# Nanobody variants against a bacterial LigA subunit domain protein

The target was a bacterial protein containing a domain of the kind found in the LigA subunit of the extradiol ring-cleavage dioxygenase LigAB.

Target sequence: MSIHTIEQALFEIASGPARAAQYKQDPQVFLAAYPLSDQEKTLILSMDVYEMIARSANPMLVMRAFTAVEGRERLPEYLRRLRQRDDIEQE

The site was almost entirely helical, with methionine, leucine and proline side chains lying among several arginines. The binder was a nanobody of 119 residues that used all three of its binding loops, CDR1, CDR2 and CDR3.

Starting nanobody: QLQLVETGGGLVKPGGSLRLSCVVSGFTVSDNLVAWVRQAPGKELEWVSSIFESMGYIYYEDSVKGRFTISTDNAKNTLYLQMSSLKPEDTAVYYCARIDIEKGFYDYWGQGTQVTVSS

This is the structural model for those sequences.
Amino acid sequence: MSIHTIEQALFEIASGPARAAQYKQDPQVFLAAYPLSDQEKTLILSMDVYEMIARSANPMLVMRAFTAVEGRERLPEYLRRLRQRDDIEQE
Amino acid sequence: QLQLVETGGGLVKPGGSLRLSCVVSGFTVSDNLVAWVRQAPGKELEWVSSIFESMGYIYYEDSVKGRFTISTDNAKNTLYLQMSSLKPEDTAVYYCARIDIEKGFYDYWGQGTQVTVSS
């Protein structure tokens, strides 16, 4: 249920350059349009791709939103964040 | 059963060109994040280029940008790396691989093809 709301916000962030720019200009105002908990807002604001995917967010959508916010050249960082979830880090 | 098979490697002089091919079975190349990765003797694996064609993403490592072109052919389910202006530093075994976008690791690899750039 709450993951659906995260994906709605991510979809809008990734829907085009204009929406991504609106998000980057004032992320808190952008996210206020969605019934997100404080924890869910924090996941999006920090682009915690591991936790969003662990909560069953669509990986393609998370990746699209990440690159819309961080830039396409940051795809290695997206992958690095996913890999930080090795067995030791997933306690 | 997933399989990736690289071909097209060989010996080439500096300034020359090669096209590497990676024939894929078991998944659709255009619907996945796929990459070329290389390993020179005694060196770590180095990411070269990635493509996620259906999502319009194409990425290159800085040292190959402008010299290498990654592409796909959906009819043949094949990934390509067109290499030009080759340098001795490009000498390596070249692998194609799939990146698992959920976990961030390369989950399937080809056997590799040797590229040697020598005067």

Residues are numbered sequentially along each chain, not by an antibody scheme. Every structure and outcome here reflects a computed view of the interface, and none was measured in a laboratory. Each trial was made from, and compared with, the best design so far, called the incumbent.

Trial 1. Mutating phenylalanine 52 to aspartate and methionine 55 to valine, both in CDR2, was predicted to weaken binding. Both original side chains had rested on the target's Met60 and Met63, and Met55 also reached target Arg64. The variant could not be placed reliably. A carboxylate probably suited the methionine surface poorly, and valine may have been too short, but their effects could not be separated.

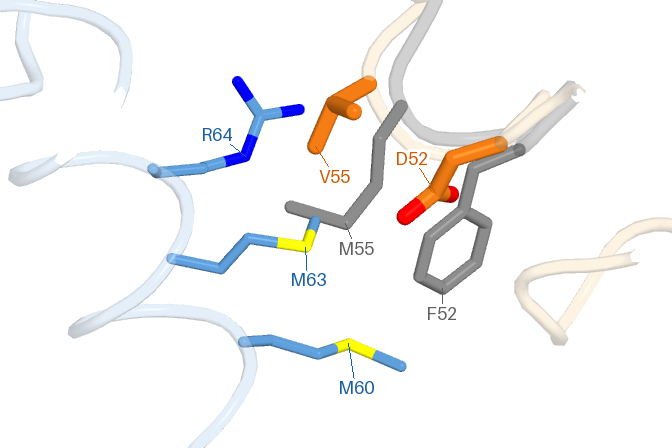
Phenylalanine 52 to aspartate and methionine 55 to valine, laid onto the earlier pose by target Met60, Met63 and Arg64, with old side chains gray, new ones orange and target residues blue. These views use one predicted model apiece and draw its polar contacts as dashes; only those that persist from model to model count as bonds in the text.

Trial 2. I'd call isoleucine 101 to phenylalanine with glutamate 102 to methionine, in CDR3, a predicted loser for binding. Ile101 had lain against target Pro59 and Met60 and made a backbone hydrogen bond to Tyr78, while Glu102 touched target Ile53 and Pro59. No dependable pose emerged. Both replacements were hydrophobic, so the difficulty may have been one of shape.

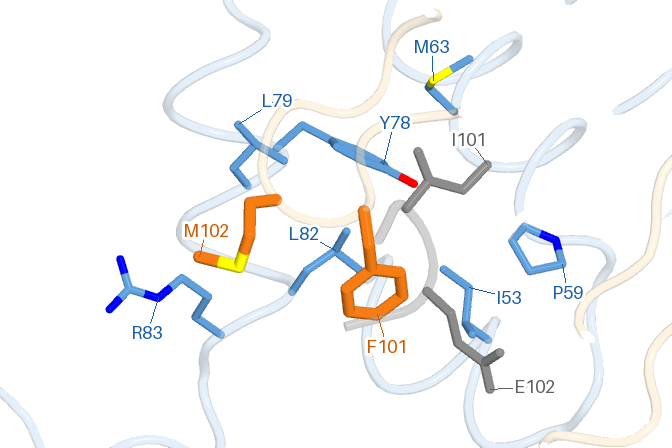
Isoleucine 101 to phenylalanine and glutamate 102 to methionine, with target residues including Ile53, Pro59 and Tyr78.

Trial 3. Predicted affinity after lysine 103 to arginine and phenylalanine 105 to lysine stood below the incumbent's. In CDR3, Lys103 had only grazed target Leu82 and Arg83, whereas Phe105 leaned on that arginine. Replacing a ring with a positive charge beside an arginine could have been unfavorable, but the variant's placement was uncertain and the contacts did not settle the cause.

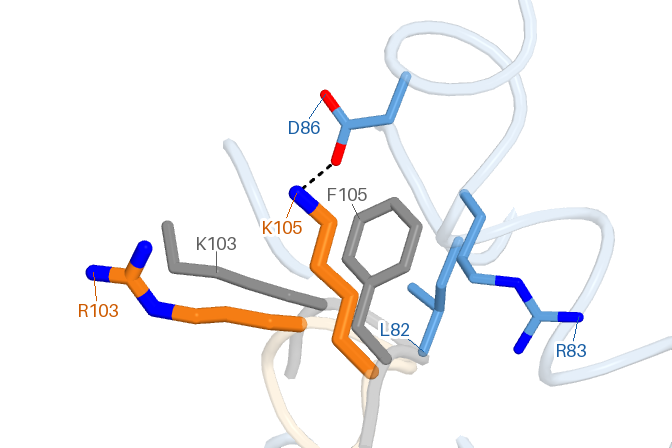
Lysine 103 to arginine and phenylalanine 105 to lysine, with target Leu82, Arg83 and Asp86.

Trial 4. Tyrosine 57 to asparagine with phenylalanine 105 to tyrosine weakened predicted binding. Tyr57, in CDR2, had spanned target Met63, Arg64 and Arg72 and hydrogen-bonded to Thr67. The variant had no convincing pose. Losing that broad ring seemed a likelier cause than adding a hydroxyl beside target Arg83, although neither mutation was tested alone.

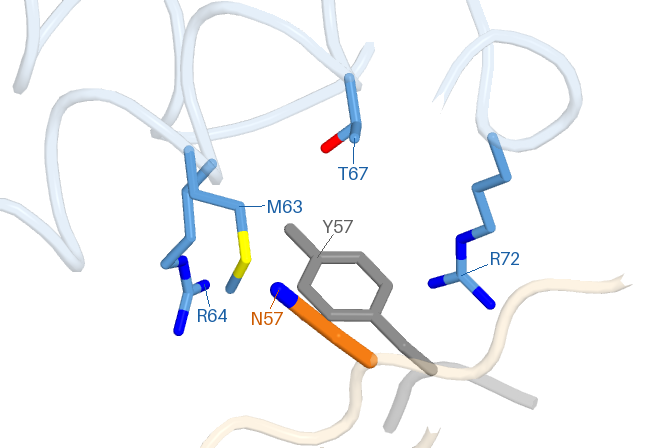
Tyrosine 57 to asparagine, with target Met63, Arg64, Thr67 and Arg72.

Trial 5. I'd call phenylalanine 105 to histidine a winner for predicted binding. Histidine sat against target Arg83, just as phenylalanine had, so the contacts alone did not explain the gain. A smaller, more polar ring may have better suited this charged part of the site. The His105 design became the incumbent.

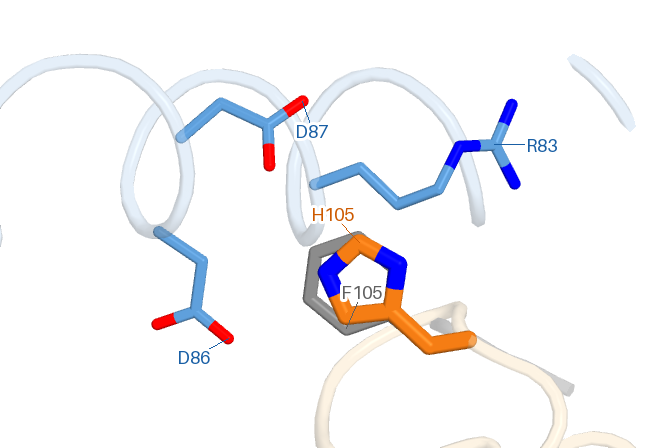
Phenylalanine 105 to histidine, with target Arg83, Asp86 and Asp87.

Trial 6. Computed affinity after tyrosine 57 to phenylalanine stood about level with the incumbent's. The ring still met target Met63 and Thr67, but the hydrogen bond to Thr67 was gone, as were contacts with target Arg72 and Leu75. This suggested that the hydroxyl contributed little overall. The incumbent kept Tyr57.

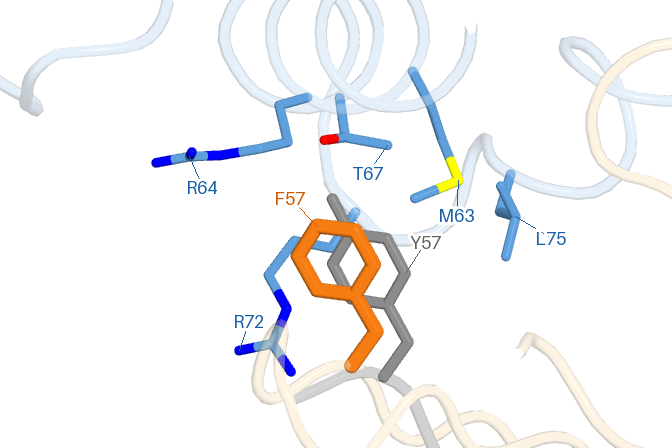
Tyrosine 57 to phenylalanine, with target Met63, Arg64, Thr67, Arg72 and Leu75.

Trial 7. Leucine 33 to methionine with tyrosine 57 to isoleucine was predicted to weaken binding sharply. Leu33, in CDR1, had nestled against target Leu75 and Leu79, and Tyr57 shared the contact with Leu75. The variant found no reliable position. Nonpolar character was apparently not enough: methionine is more flexible than leucine, and isoleucine lacks a flat aromatic face. Either could have been responsible.

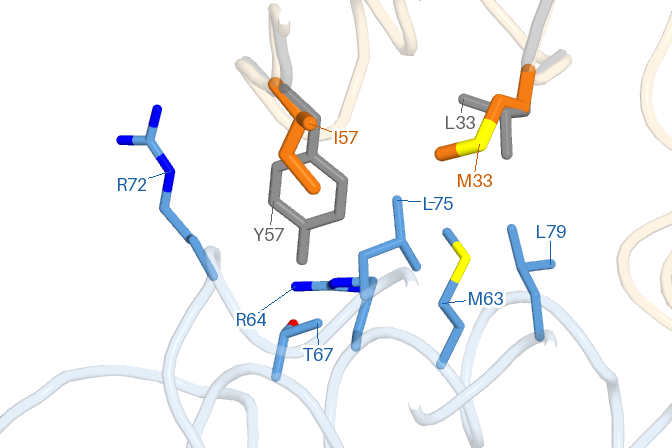
Leucine 33 to methionine and tyrosine 57 to isoleucine, laid onto the earlier pose near target Met63, Thr67, Leu75 and Leu79.

Trial 8. I'd call phenylalanine 52 to leucine with methionine 55 to asparagine a heavy loser for modelled binding. The original pair had covered target Met60 and Met63, and the new pair gave no trustworthy pose. As in trial 1, both side chains shrank and one became polar, which probably left the target's methionines poorly covered.

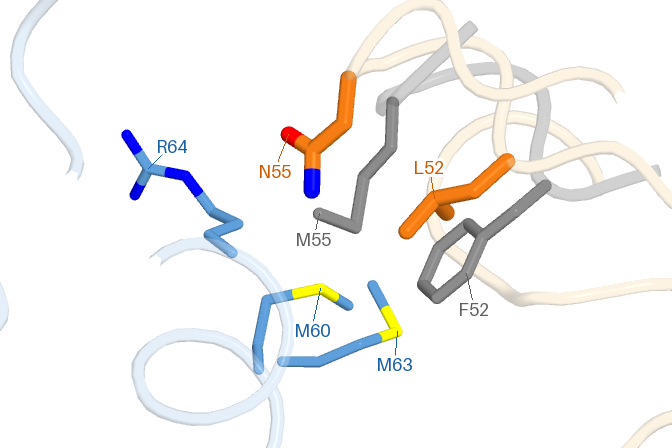
Phenylalanine 52 to leucine and methionine 55 to asparagine, with target Met60, Met63 and Arg64.

Trial 9. Expected affinity after isoleucine 101 to phenylalanine and glutamate 102 to aspartate stood far below the incumbent's. Ile101 had fitted against target Pro59, Met60 and Met63, with Glu102 on target Ile53 and Pro59. The new contacts could not be established. A second loss with Phe101 hinted that the ring was too bulky, though the shorter acid at 102 may also have mattered.

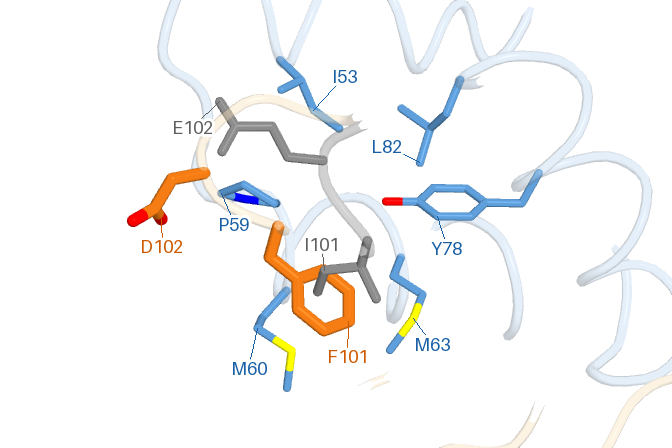
Isoleucine 101 to phenylalanine and glutamate 102 to aspartate, with target residues including Ile53, Pro59, Met60 and Met63.

Trial 10. Leucine 33 to aspartate with methionine 55 to aspartate greatly weakened predicted binding. Leu33 had met target Leu75 and Leu79, and Met55 had met target Met60, Met63 and Arg64. No credible pose remained. Burying a carboxylate against nonpolar groups strips away its water with little in return, a cost that the nearby target arginines presumably could not offset.

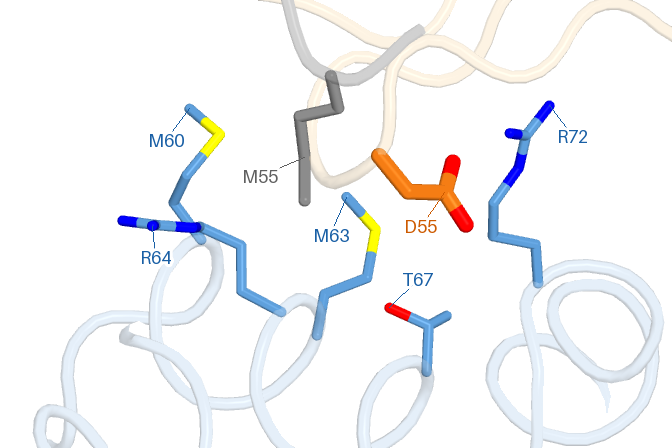
Methionine 55 to aspartate, laid onto the earlier pose by target Met60, Met63, Arg64, Thr67 and Arg72.

Trial 11. I'd call threonine 28 to asparagine with leucine 33 to phenylalanine, both in CDR1, a predicted loser by a wide margin. Thr28 had made no lasting contact, whereas Leu33 lay on target Leu75 and Leu79. The variant's position was unresolved. Crowding by the larger ring was the simpler explanation, but an effect of Asn28 on loop shape was not excluded.

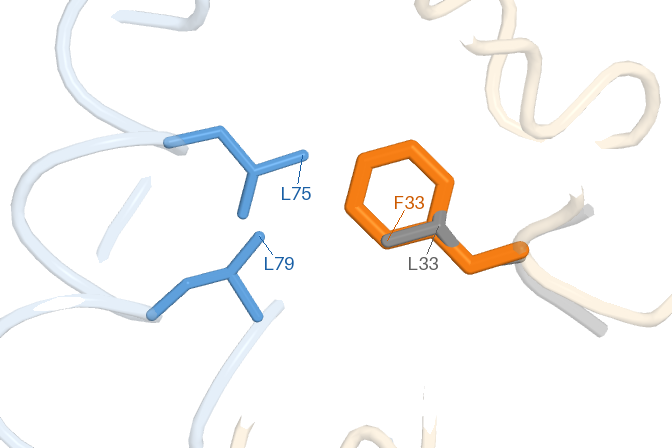
Leucine 33 to phenylalanine, with target Leu75 and Leu79.

Trial 12. Modelled affinity after isoleucine 101 to methionine stood far below the incumbent's. Isoleucine had combined contacts on target Pro59, Met60 and Met63 with the backbone hydrogen bond to Tyr78, and methionine yielded no dependable pose. Here the loss belonged to a single mutation. Since the two residues are similar in size and both nonpolar, the site probably favored isoleucine's compact, branched shape, consistent with both Phe101 results.

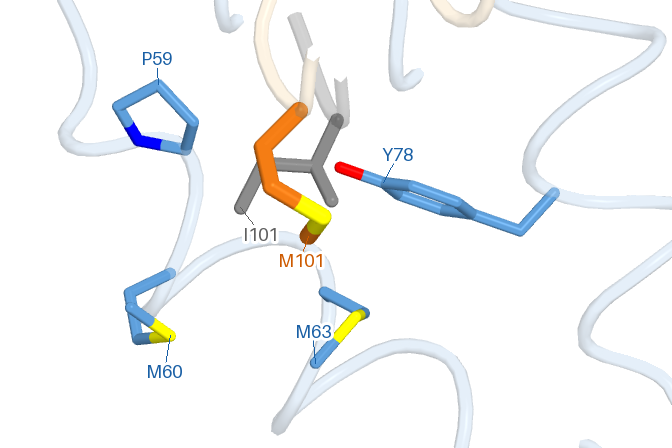
Isoleucine 101 to methionine, with target Pro59, Met60, Met63 and Tyr78.

Trial 13. Glutamate 102 to lysine had essentially no effect on predicted binding. Lysine touched target Ile53 and Pro59, as glutamate had. Tolerance of a charge reversal suggested that, in this design, the contact relied on the side chain's carbon stem more than its charged tip. The mutation was not carried forward.

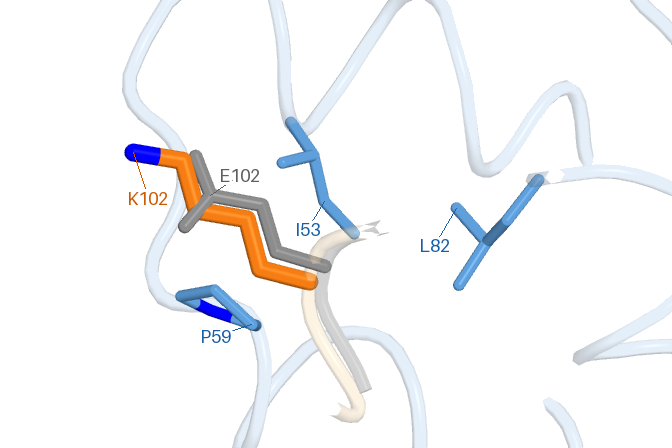
Glutamate 102 to lysine, with target Ile53, Pro59 and Leu82.

Trial 14. I'd call glutamate 102 to serine with histidine 105 to lysine a big winner for predicted binding. Ser102 kept the contact with target Pro59 but lost Ile53. Lys105 still lay along target Arg83 and added a salt bridge to Asp86, in a target loop. That bridge was a plausible contributor, but Lys105 had also been part of the loss in trial 3, so its value probably depended on its neighbors. Both mutations entered the incumbent.

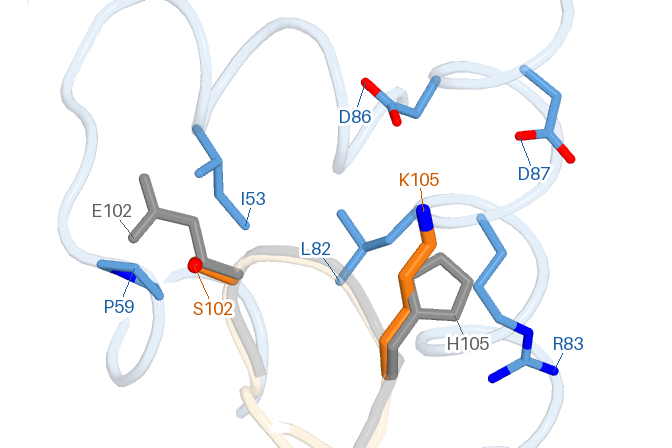
Glutamate 102 to serine and histidine 105 to lysine, with target residues including Ile53, Pro59, Arg83 and Asp86.

Trial 15. Predicted affinity after tyrosine 57 to phenylalanine, now made in the Ser102 and Lys105 design, stood roughly level with the incumbent's. The ring held its contacts with target Thr67, Arg72 and Leu75 and gave up only the hydrogen bond to Thr67. The hydroxyl again appeared dispensable, and Tyr57 stayed.

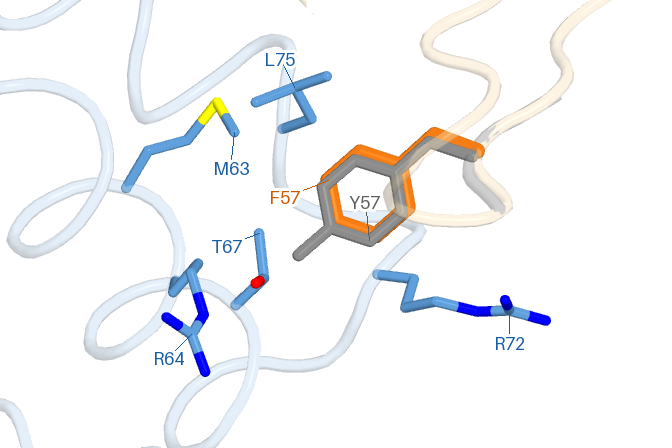
Tyrosine 57 to phenylalanine, beside target Met63, Arg64, Thr67, Arg72 and Leu75.

Trial 16. Serine 102 to alanine with lysine 103 to arginine was predicted to improve binding. Ala102 rested on target Pro59 as serine had, and Arg103, like lysine, only brushed target Leu82 and Arg83. The unchanged contacts did not explain the gain. A methyl group may have suited the proline ring better than a hydroxyl did, but neither mutation could be credited alone. Both were carried forward.

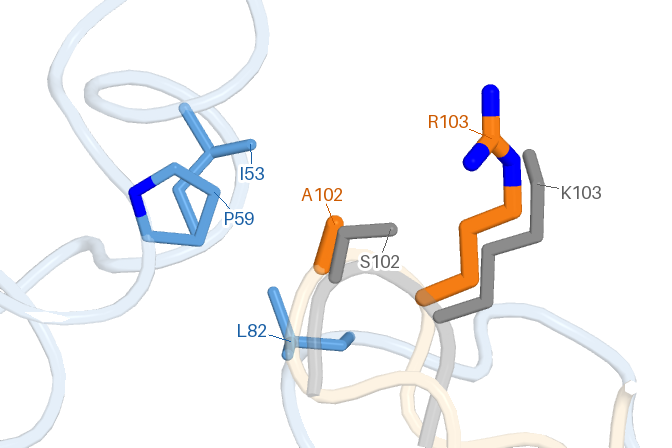
Serine 102 to alanine and lysine 103 to arginine, with target Ile53, Pro59 and Leu82.

Trial 17. I'd call tyrosine 57 to histidine a severe loser for computed binding. Tyrosine had lain across target Thr67, Arg72 and Leu75, and the histidine variant could not be placed with confidence. Because phenylalanine was tolerated, the missing hydroxyl was an unlikely cause. Histidine's ring was more probably too small or too polar, in keeping with the losses involving Asn57 and Ile57. The incumbent was unchanged.

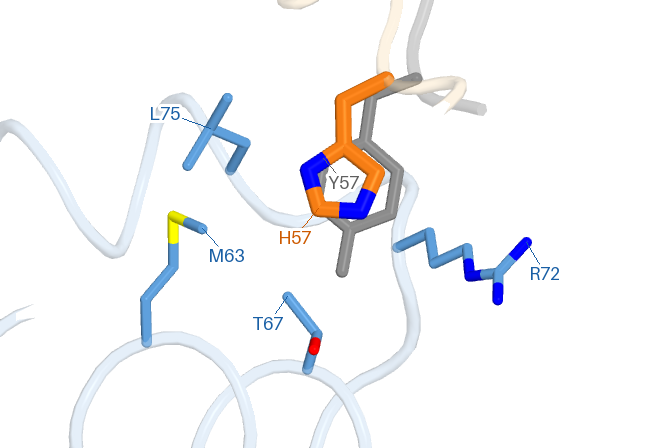
Tyrosine 57 to histidine, with target Met63, Thr67, Arg72 and Leu75.

The best design overall came from trial 16. It differed from the start by glutamate 102 to alanine, lysine 103 to arginine and phenylalanine 105 to lysine. Its interface was modelled with confidence, and its predicted binding was far better than the starting nanobody's.

Final nanobody: QLQLVETGGGLVKPGGSLRLSCVVSGFTVSDNLVAWVRQAPGKELEWVSSIFESMGYIYYEDSVKGRFTISTDNAKNTLYLQMSSLKPEDTAVYYCARIDIARGKYDYWGQGTQVTVSS

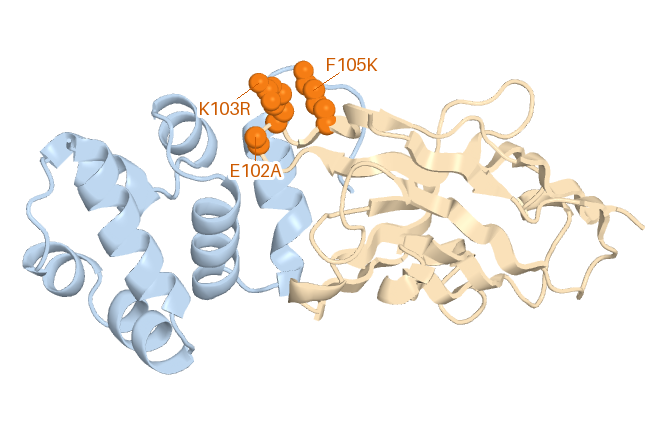
The whole final complex, with the target pale blue, the binder pale orange and the side chains that differ from the start as orange spheres.

The predictions favored a closely fitted hydrophobic center. The binder's Phe52, Met55 and Ile101 covered the target patch around Met60 and Met63, while its Leu33, Tyr57, Tyr59 and Ile99 covered the one around Leu75 and Leu79. Single mutations supported a branched isoleucine at 101 and either tyrosine or phenylalanine at 57. The case for keeping Leu33, Phe52 and Met55 rested on paired mutations. Tyr59, Ile99 and Gly104, which made a backbone hydrogen bond to target Arg83, were never varied.

Further along CDR3, the predictions favored a small residue at 102 together with lysine at 105, and did best with Ala102 and Arg103. Lys105 lay against target Arg83 and Asp86 in the final model, though without the earlier salt bridge. The losing variant of trial 3 differed from the final design only in having glutamate at 102, so alanine mattered greatly in that setting. The changes to avoid, by these predictions, were methionine at 101 and histidine at 57 and, less certainly, phenylalanine at 33 or 101 and smaller, polar or acidic side chains over the target's methionines and leucines.